The starting design was a 70-residue minibinder against a putative restriction endonuclease domain-containing protein from Chthoniobacter flavus. All structures and binding effects described here were inferred by computation, and none was measured.

Target sequence: MTAAEFFLLPEGPPYFQLLDGDLYVSPSPRRYHQKLILRLAVLLQTYLDRTLLGEIYVAPSDVIFTEDTILNPDIYYVSRERMGILTDQGAEGAPDLVVEVLLPSTAKLDLGRKREVYAESGVKEMWVVSPKTSAVEIYRFPENPNEPVAVIGFGSSLTSPIFPGLVLLVSDLFKD

Starting design: GMIRLTLKPEDRPELIEDFREITAEYERDPGGTPEARSDAILSLAQAYADTGSLEPMLESYRRWRRERAQ

Structure prediction before any mutation:
């Protein structure tokens, strides 16, 4: 399937993704998955409102990587200097950051082929939020495309060169 | 969970049309919900993933729709 064929599909729900020409469709995310995305998005948006470094978007938002690969990252960030990739429907090109909140049903794909696509396409960082371990794994693809450069556990703080001065306490994502 | 489809070229136009028609039908139905629409589309996707064919599950439905679409 090509991107042209993909865009003939109905708008969701359910939402579709295209990966290496294969069509993927899944049920809506569970409530806790949505809550983690919302909490992280609020923390990042609060920082970006102050710093004006770029913009974040949450799924569903189609990110076109190639004519046979269109994905919906849970959150993606585009720096101000790269905002030319943004479209009314989402983005055409690799964001600077993608965030994936793991689900048991999708974790193999997120950590496998999707991670490789992100690395190959020029995404700078991927954050993998694990509800199971209450931790965030940081991939910094220019340094290592295959292994996390850090695992930030509950009670520790996340920092990134993408967000100068951001100090994100990981326990704030997993509050009850 | 997540359903992966490697569509044969001949099946692509028909599956896309089936998904569009299911969506439109549920949007017109006062009892149609996004959840019911999602379940119908996921069931069709799963049937194709399991069998590699649209024919066993939806032939009667597609015939019925073709007869109504004039």
């Amino acid at each position: 399937m090509t991107a042209a064929e993909f865009f003939l599909l109905p708008e969701g729900p359910p939402y579709f993704q295209l990966l290496d020409g294969d069509l993927y469709v899944s049920p809506s995310p569970r409530r806790y998955h949505q809550k983690l995305i919302l909490r992280l998005a609020v923390l990042l948006q609060t920082y970006l409102d102050r710093t004006l470094l770029g913009e974040i978007y949450v799924a569903p938002s189609d990110v076109i990587f190639t004519e046979d690969t269109i994905l919906n990252p849970d959150i993606y960030y585009v720096s101000r200097e790269r905002m030319g990739i943004l479209t009314d429907q989402g983005a055409e090109g690799a964001p600077d950051l993608v965030v994936e909140v793991l689900l048991p049903s999708t974790a193999k794909l997120d950590l496998g082929r999707k991670r490789e696509v992100y690395a190959e396409s020029g995404v700078k960082e991927m954050w993998v939020v694990s509800p199971k371990t209450s931790a965030v794994e940081i991939y910094r693809f220019p340094e290592n495309p295959n292994e996390p450069v850090a695992v930030i556990g509950f009670g520790s703080s996340l920092t990134s060169p993408i967000f100068p001065g951001l100090v994100l306490l990981v326990s704030d994502l997993f509050k009850d | 969970g997540m359903i992966r489809l490697t569509l044969k070229p001949e099946d692509r136009p028909e599956l896309i049309e089936d998904f569009r028609e299911i969506t439109a039908e549920y949007e017109r139905d006062p009892g149609g919900t996004p959840e019911a629409r999602s379940d119908a589309i996921l069931s069709l996707a799963q049937a194709y993933a399991d069998t590699g064919s649209l024919e066993p599950m939806l032939e009667s439905y597609r015939r019925w729709r073709r007869e109504r679409a004039q």

The binder's strand paired with a target strand, Ile3 and Leu5 forming backbone hydrogen bonds to target Val25 and Leu23, while binder Arg4 formed a salt bridge with target Asp22. The first helix laid Arg12, Ile16, Phe19 and Thr23 along the target's N-terminal region, from Met1 to Phe16. The second helix met the target around Pro13 and Pro14 and from Val25 to Pro27. This served as the initial working design.

## Mutant 1: position 5

Introduced into the binder, leucine 5 to arginine gave a predicted affinity that was severely compromised. The leucine had rested against target Leu23 within the strand pairing. No reliable bound arrangement emerged for the mutant, plausibly because a long, charged side chain suited this nonpolar contact poorly. Leucine was kept.

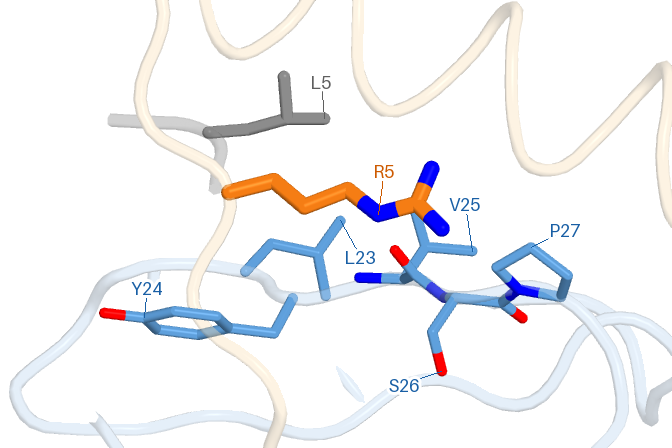
Leucine 5 (gray) to arginine (orange), overlaid on the earlier pose, with target Leu23 to Pro27 in blue. Here and below, any dashes link polar atoms that lie close in one sampled model; the text follows the consensus of the predictions, so the two can differ.

## Mutant 2: positions 2, 5 and 37

Against the target, the form combining methionine 2 to glutamate, leucine 5 to phenylalanine and arginine 37 to glutamine was predicted to perform worse than the working design. Binder Glu2 still met target Tyr24 and Ser26 but no longer reached Thr106 or Leu109, whereas Phe5 and Gln37 preserved their predecessors' contacts. Charge at a formerly nonpolar loop position may have been unfavorable, although the substitutions were not tested separately. None was retained.

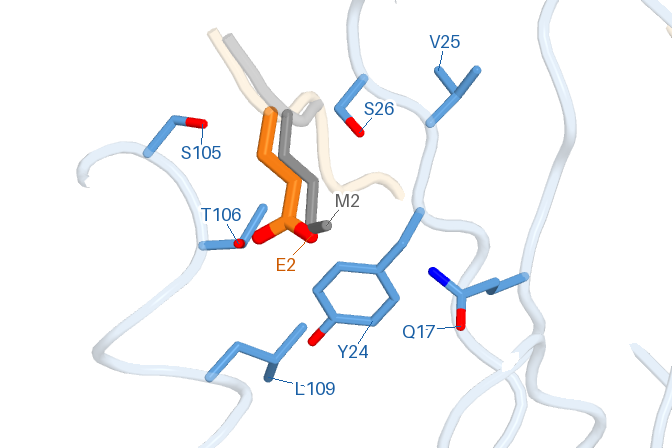
Methionine 2 to glutamate, with target Tyr24, Ser26, Thr106 and Leu109.

## Mutant 3: positions 12 and 19

Where arginine 12 to histidine and phenylalanine 19 to tyrosine were made together, modelled affinity dropped steeply. In the first helix, Arg12 had formed a salt bridge with target Glu5, and Phe19 had nestled against target Leu9, Pro10 and Phe16. The mutant could not be placed with confidence and was discarded. A shorter, largely neutral histidine could have broken the bridge, or the tyrosine hydroxyl could have crowded a nonpolar site.

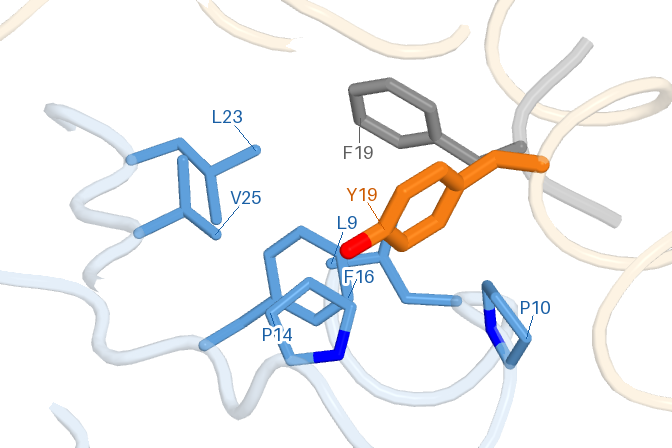
Phenylalanine 19 to tyrosine, overlaid on the earlier pose, with target Leu9, Pro10 and Phe16.

## Mutant 4: position 27

For the glutamate 27 to arginine mutant, predicted affinity rose relative to the working design. This first-helix glutamate had made no lasting contact, while the arginine just grazed target Glu11. So light a contact suggested a longer-range effect, with attraction replacing repulsion between acidic side chains. Binder Ala45 also gained contact with target Val25, and binder Ile41 lost target Phe16. The mutant became the working design.

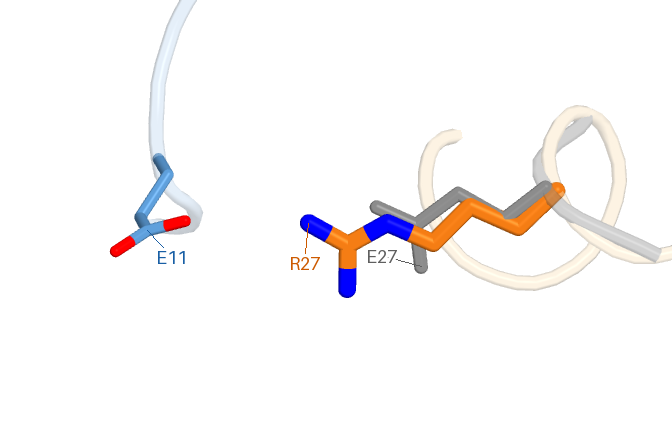
Glutamate 27 to arginine, with target Glu11.

## Mutant 5: position 4

For arginine 4 to isoleucine, the computed call was no appreciable difference. The isoleucine still lay against target Tyr24 but gave up the hydrogen bond to it and the salt bridge to target Asp22. Those polar interactions were apparently dispensable, perhaps offset by a β-branched side chain well suited to a strand. Arginine stayed.

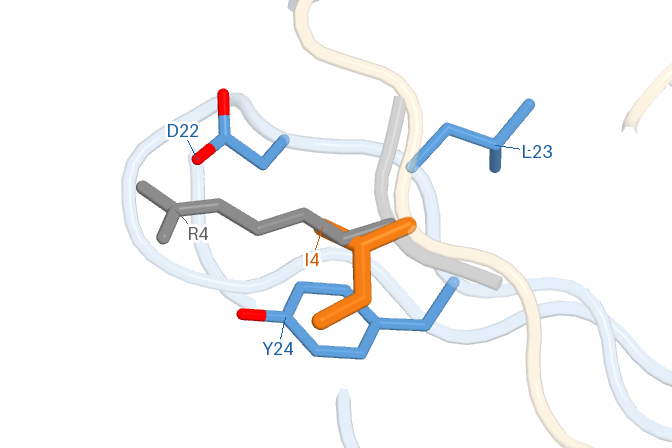
Arginine 4 to isoleucine, with target Asp22, Leu23 and Tyr24.

## Mutant 6: position 4

Introduced at the same site, arginine 4 to glutamate compromised predicted affinity. The glutamate maintained contact and hydrogen bonding with target Tyr24 but placed a negative charge beside target Asp22, which also lost its hydrogen bond from binder Thr6. Because isoleucine had been tolerated, repulsion seemed a likelier cause than the missing salt bridge. The substitution was dropped.

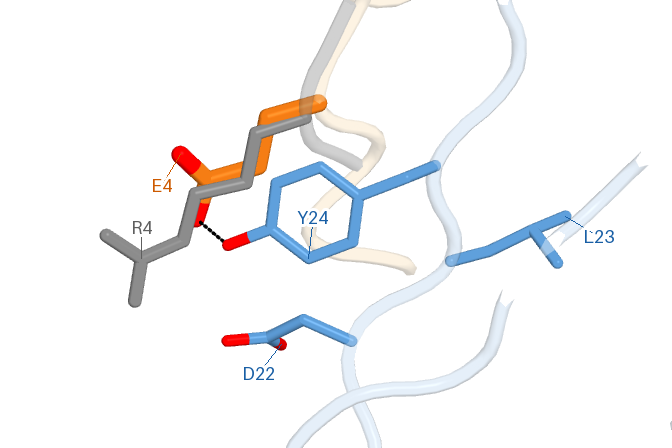
Arginine 4 to glutamate, with target Asp22, Leu23 and Tyr24.

## Mutant 7: positions 23, 43 and 57

The form carrying threonine 23 to alanine, serine 43 to arginine and methionine 57 to leucine performed worse than the working design in the predictions. Alanine, like threonine, touched target Pro10. Positions 43 and 57, in the binder's second and third helices, had no persistent target contact before or after. The contacts did not explain the decline, and the mutant was set aside.

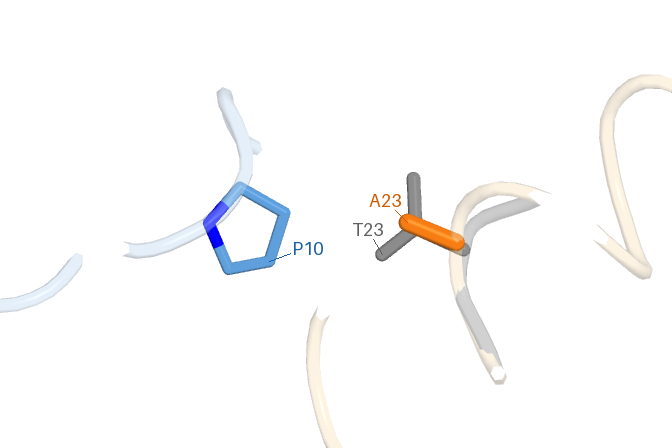
Threonine 23 to alanine, with target Pro10.

## Mutant 8: position 37

Where arginine 37 to methionine was made, expected affinity was essentially preserved. This second-helix position exchanged a hydrogen bond to the backbone of target Pro13 for nonpolar contact with the same proline, seemingly an even trade. Binder Ile16 also gained contact with target Leu9. The working design was unchanged.

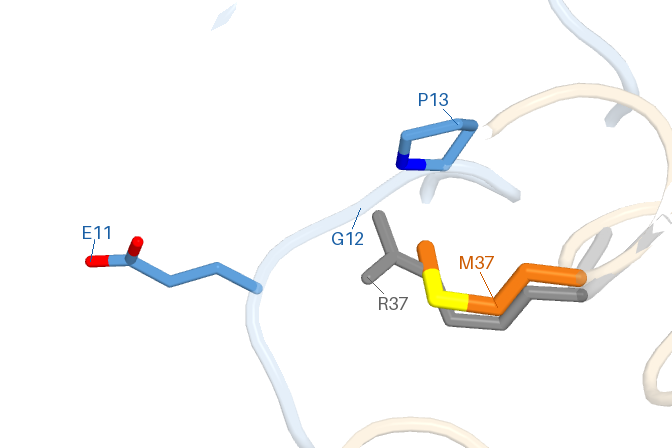
Arginine 37 to methionine, with target Glu11, Gly12 and Pro13.

## Mutant 9: positions 2, 17 and 60

For the mutant combining methionine 2 to isoleucine, glutamate 17 to arginine and serine 60 to alanine, predicted affinity rose. Binder Ile2 held target Tyr24 and Thr106 but lost Leu109, and the two helical positions stayed out of regular contact, so the interface offered no clear explanation. Arginine may have complemented the acidic target surface, and alanine generally stabilizes helices, but neither effect was isolated. All three substitutions were carried forward.

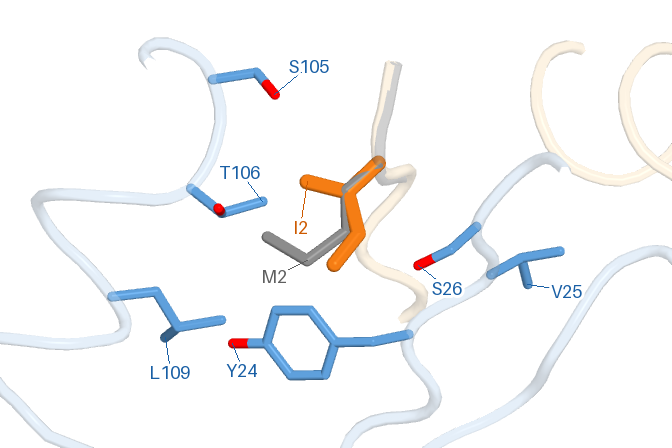
Methionine 2 to isoleucine, with target Tyr24, Thr106 and Leu109.

## Mutant 10: positions 14 and 37

For glutamate 14 to isoleucine with arginine 37 to methionine, the computed call was an improvement. Binder Met37 leaned on target Pro13, replacing hydrogen bonds to the backbone of target Gly12 and Pro13. Binder Arg27 gained a hydrogen bond to the backbone of target Glu11, and binder Ile16 and Arg20 gained contact with target Leu9 and Pro10, respectively.

Position 14 in the first helix formed no stable target contact in either form. However, Met37 alone had been neutral in an earlier background, suggesting an indirect contribution from Ile14, perhaps through removal of a negative charge. Both entered the working design.

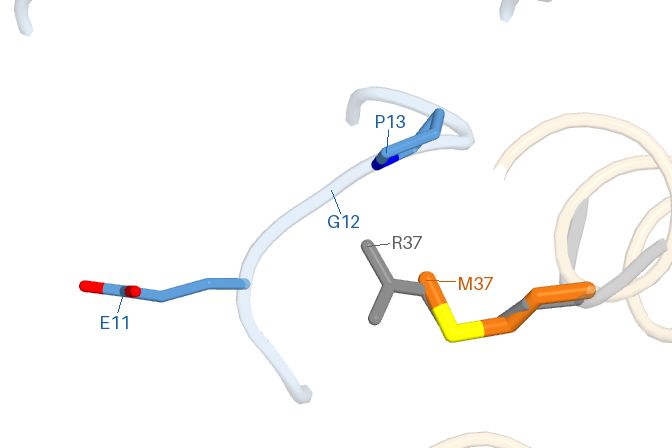
Arginine 37 to methionine in the double mutant, with target Glu11, Gly12 and Pro13.

## Mutant 11: positions 2, 5 and 12

Introduced together, isoleucine 2 to tryptophan, leucine 5 to tyrosine and arginine 12 to tyrosine greatly compromised predicted affinity. Binder Ile2 had engaged target Tyr24 and Thr106, Leu5 target Leu23, and Arg12 target Met1 and Glu5. No dependable complex was obtained. Bulky rings may have obstructed the strand pairing, and tyrosine could not reproduce the arginine's salt bridge. None was adopted.

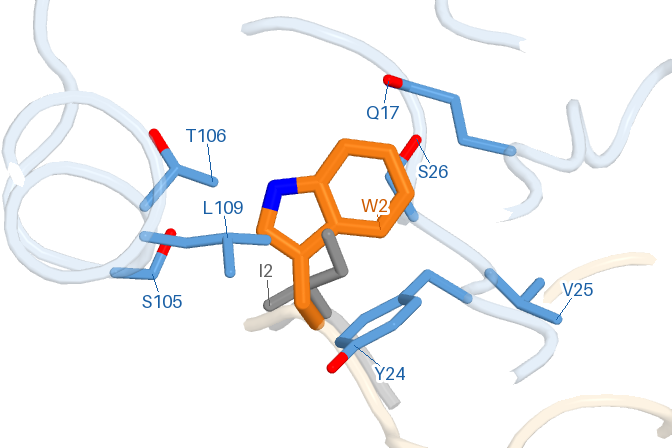
Isoleucine 2 to tryptophan, with target Tyr24, Ser26, Thr106 and Leu109.

## Mutant 12: position 19

Against the target, the phenylalanine 19 to leucine form was predicted to perform far worse than the working design. Leucine still reached target Pro10 and Phe16, although binder Arg20 lost target Pro10 and binder Ala45 lost target Val25. These modest changes hardly accounted for so large a decline. The broad aromatic ring probably filled the site more fully than leucine could, and it was retained.

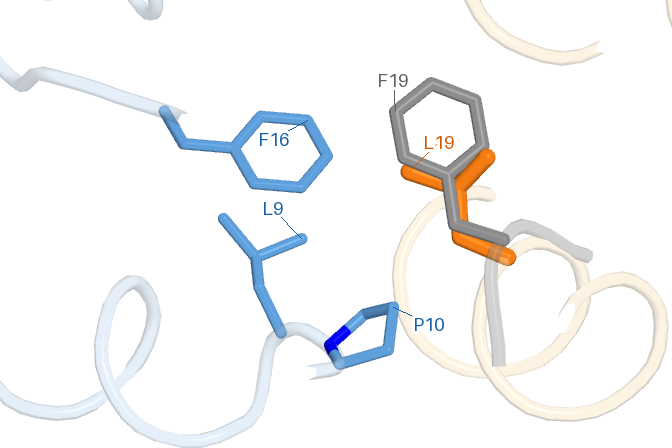
Phenylalanine 19 to leucine, with target Leu9, Pro10 and Phe16.

## Mutant 13: positions 4, 16 and 38

Where arginine 4 to glutamate, isoleucine 16 to leucine and serine 38 to isoleucine were combined, modelled affinity fell sharply. The mutant had no convincing placement and was not pursued. Glu4 had already been unfavorable beside target Asp22. In addition, Leu16 reshaped a side chain that had fitted among target Met1, Glu5, Leu8 and Leu9, and Ile38 added bulk where serine had met target Pro13 and Pro14. Either could have deepened the loss.

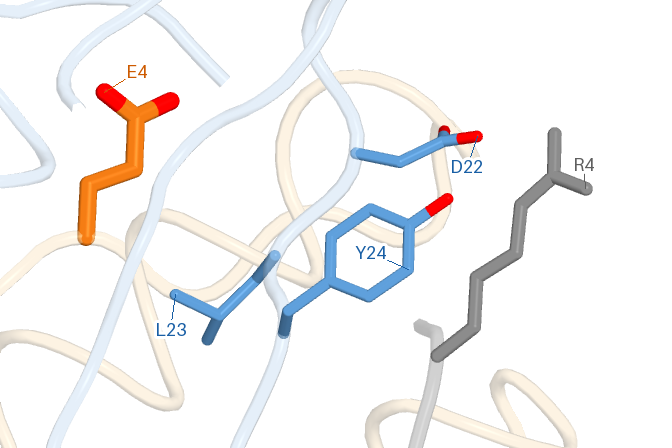
Arginine 4 to glutamate, overlaid on the earlier pose, with target Asp22, Leu23 and Tyr24.

## Mutant 14: positions 15, 16 and 27

For the mutant with leucine 15 to lysine, isoleucine 16 to valine and arginine 27 to glutamate, predicted affinity fell far below that of the working design. Its binding mode was unresolved, but each first-helix substitution had a plausible cost. Lysine brought charge where leucine had skimmed target Leu9 and Leu23, valine offered less surface to the target's N-terminal helix, and glutamate restored an acid near target Glu11. All were discarded.

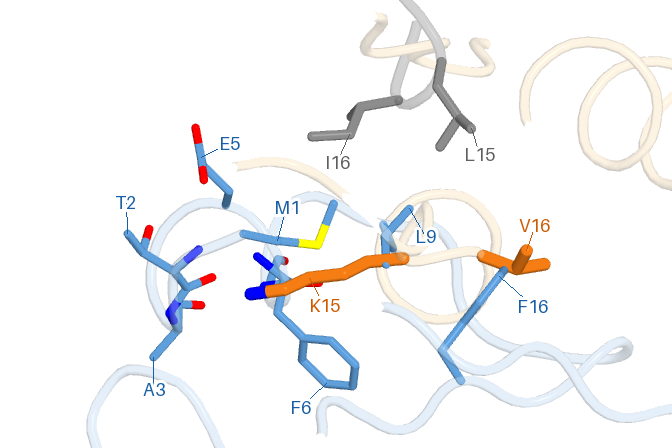
Isoleucine 16 to valine and leucine 15 to lysine, overlaid on the earlier pose, with target Met1, Glu5, Leu9 and Phe16.

## Mutant 15: position 19

For phenylalanine 19 to proline, the computed call was much worse, and no trustworthy bound structure resulted. Proline removed the aromatic ring that had lain against target Pro10 and Phe16. Lacking a backbone amide hydrogen, it probably also distorted the binder's first helix. Phenylalanine remained.

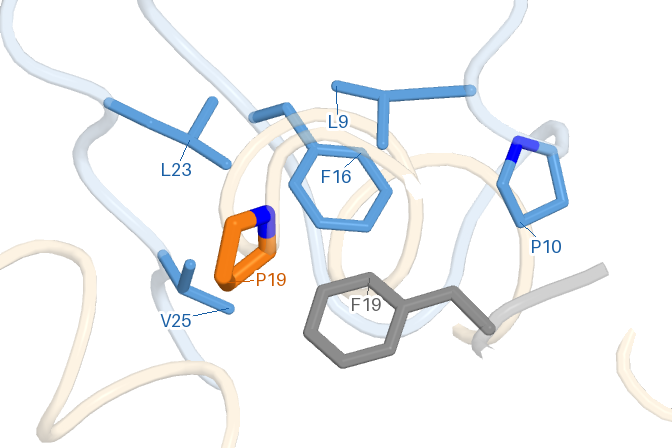
Phenylalanine 19 to proline, overlaid on the earlier pose, with target Leu9, Pro10 and Phe16.

## Mutant 16: position 41

Introduced into the second helix, isoleucine 41 to valine gave a predicted affinity that was roughly conserved. Both side chains sat against target Pro14, suggesting that the extra carbon of isoleucine added little there. The working design kept isoleucine.

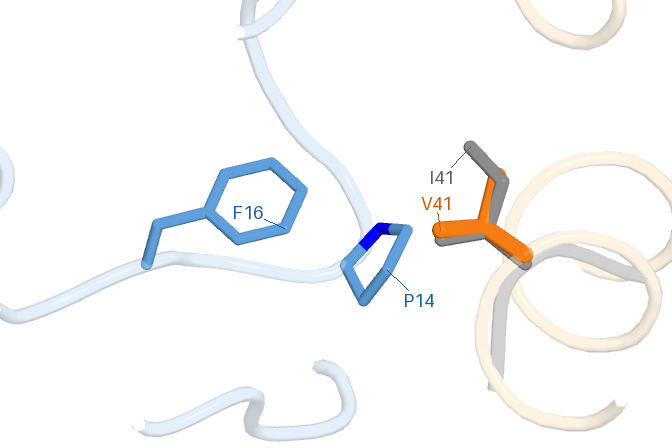
Isoleucine 41 to valine, with target Pro14 and Phe16.

## Mutant 17: positions 2, 19 and 53

The form combining isoleucine 2 to methionine, phenylalanine 19 to leucine and serine 53 to glycine was predicted to perform far worse than the working design. Binder Met2 added target Val25 and Ser26 to that position's contacts, Leu19 still touched target Pro10 and Phe16, and loop position 53 remained uninvolved. Binder Ile16, Ser38 and Ala45 each lost contact with a target neighbor, while Ile3, Ile41 and Leu42 made gains. Leu19, very costly on its own, was the likeliest cause. The mutant was not kept.

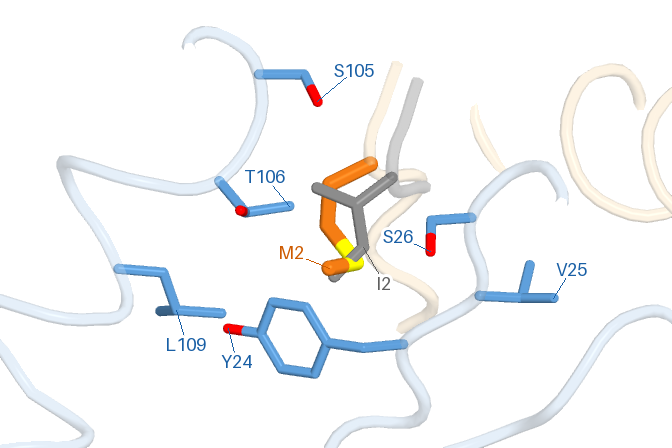
Isoleucine 2 to methionine, with target Tyr24, Val25, Ser26 and Thr106.

## Final design and target preferences

The best design overall was mutant 10, whose predicted binding was far better than that of the starting design. It carried methionine 2 to isoleucine, glutamate 14 to isoleucine, glutamate 17 to arginine, glutamate 27 to arginine, arginine 37 to methionine and serine 60 to alanine, and its interface was modelled with confidence.

Final design: GIIRLTLKPEDRPILIRDFREITAEYRRDPGGTPEAMSDAILSLAQAYADTGSLEPMLEAYRRWRRERAQ

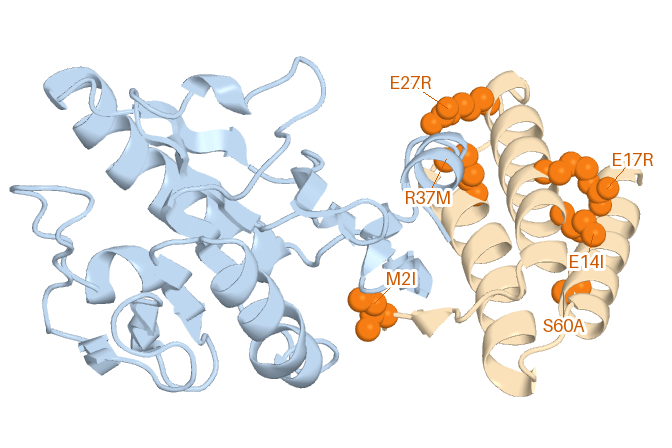
The final complex, with the target in pale blue, the binder in pale orange and side chains that differ from the start as orange spheres.

The predictions favored a binder strand paired with target Leu23 to Val25, with leucine at position 5 and a medium-sized nonpolar residue at position 2. Position 4 accepted arginine or isoleucine. In the first helix, they favored phenylalanine at position 19 against target Pro10 and Phe16, where even leucine was a poor replacement. Binder Arg12 and Ile16 covered the target's N-terminal helix, although neither was varied alone. The second helix met the target's proline-rich loop and tolerated arginine or methionine at position 37 and isoleucine or valine at position 41.

Arginine was preferred to glutamate at binder position 27, near target Glu11, and every predicted gain included removal of a glutamate from the first helix. The predictions disfavored acidic side chains facing target Glu11 or Asp22, arginine at binder position 5, several bulky aromatics introduced together at positions 2, 5 and 12, and loss of the aromatic ring of binder Phe19.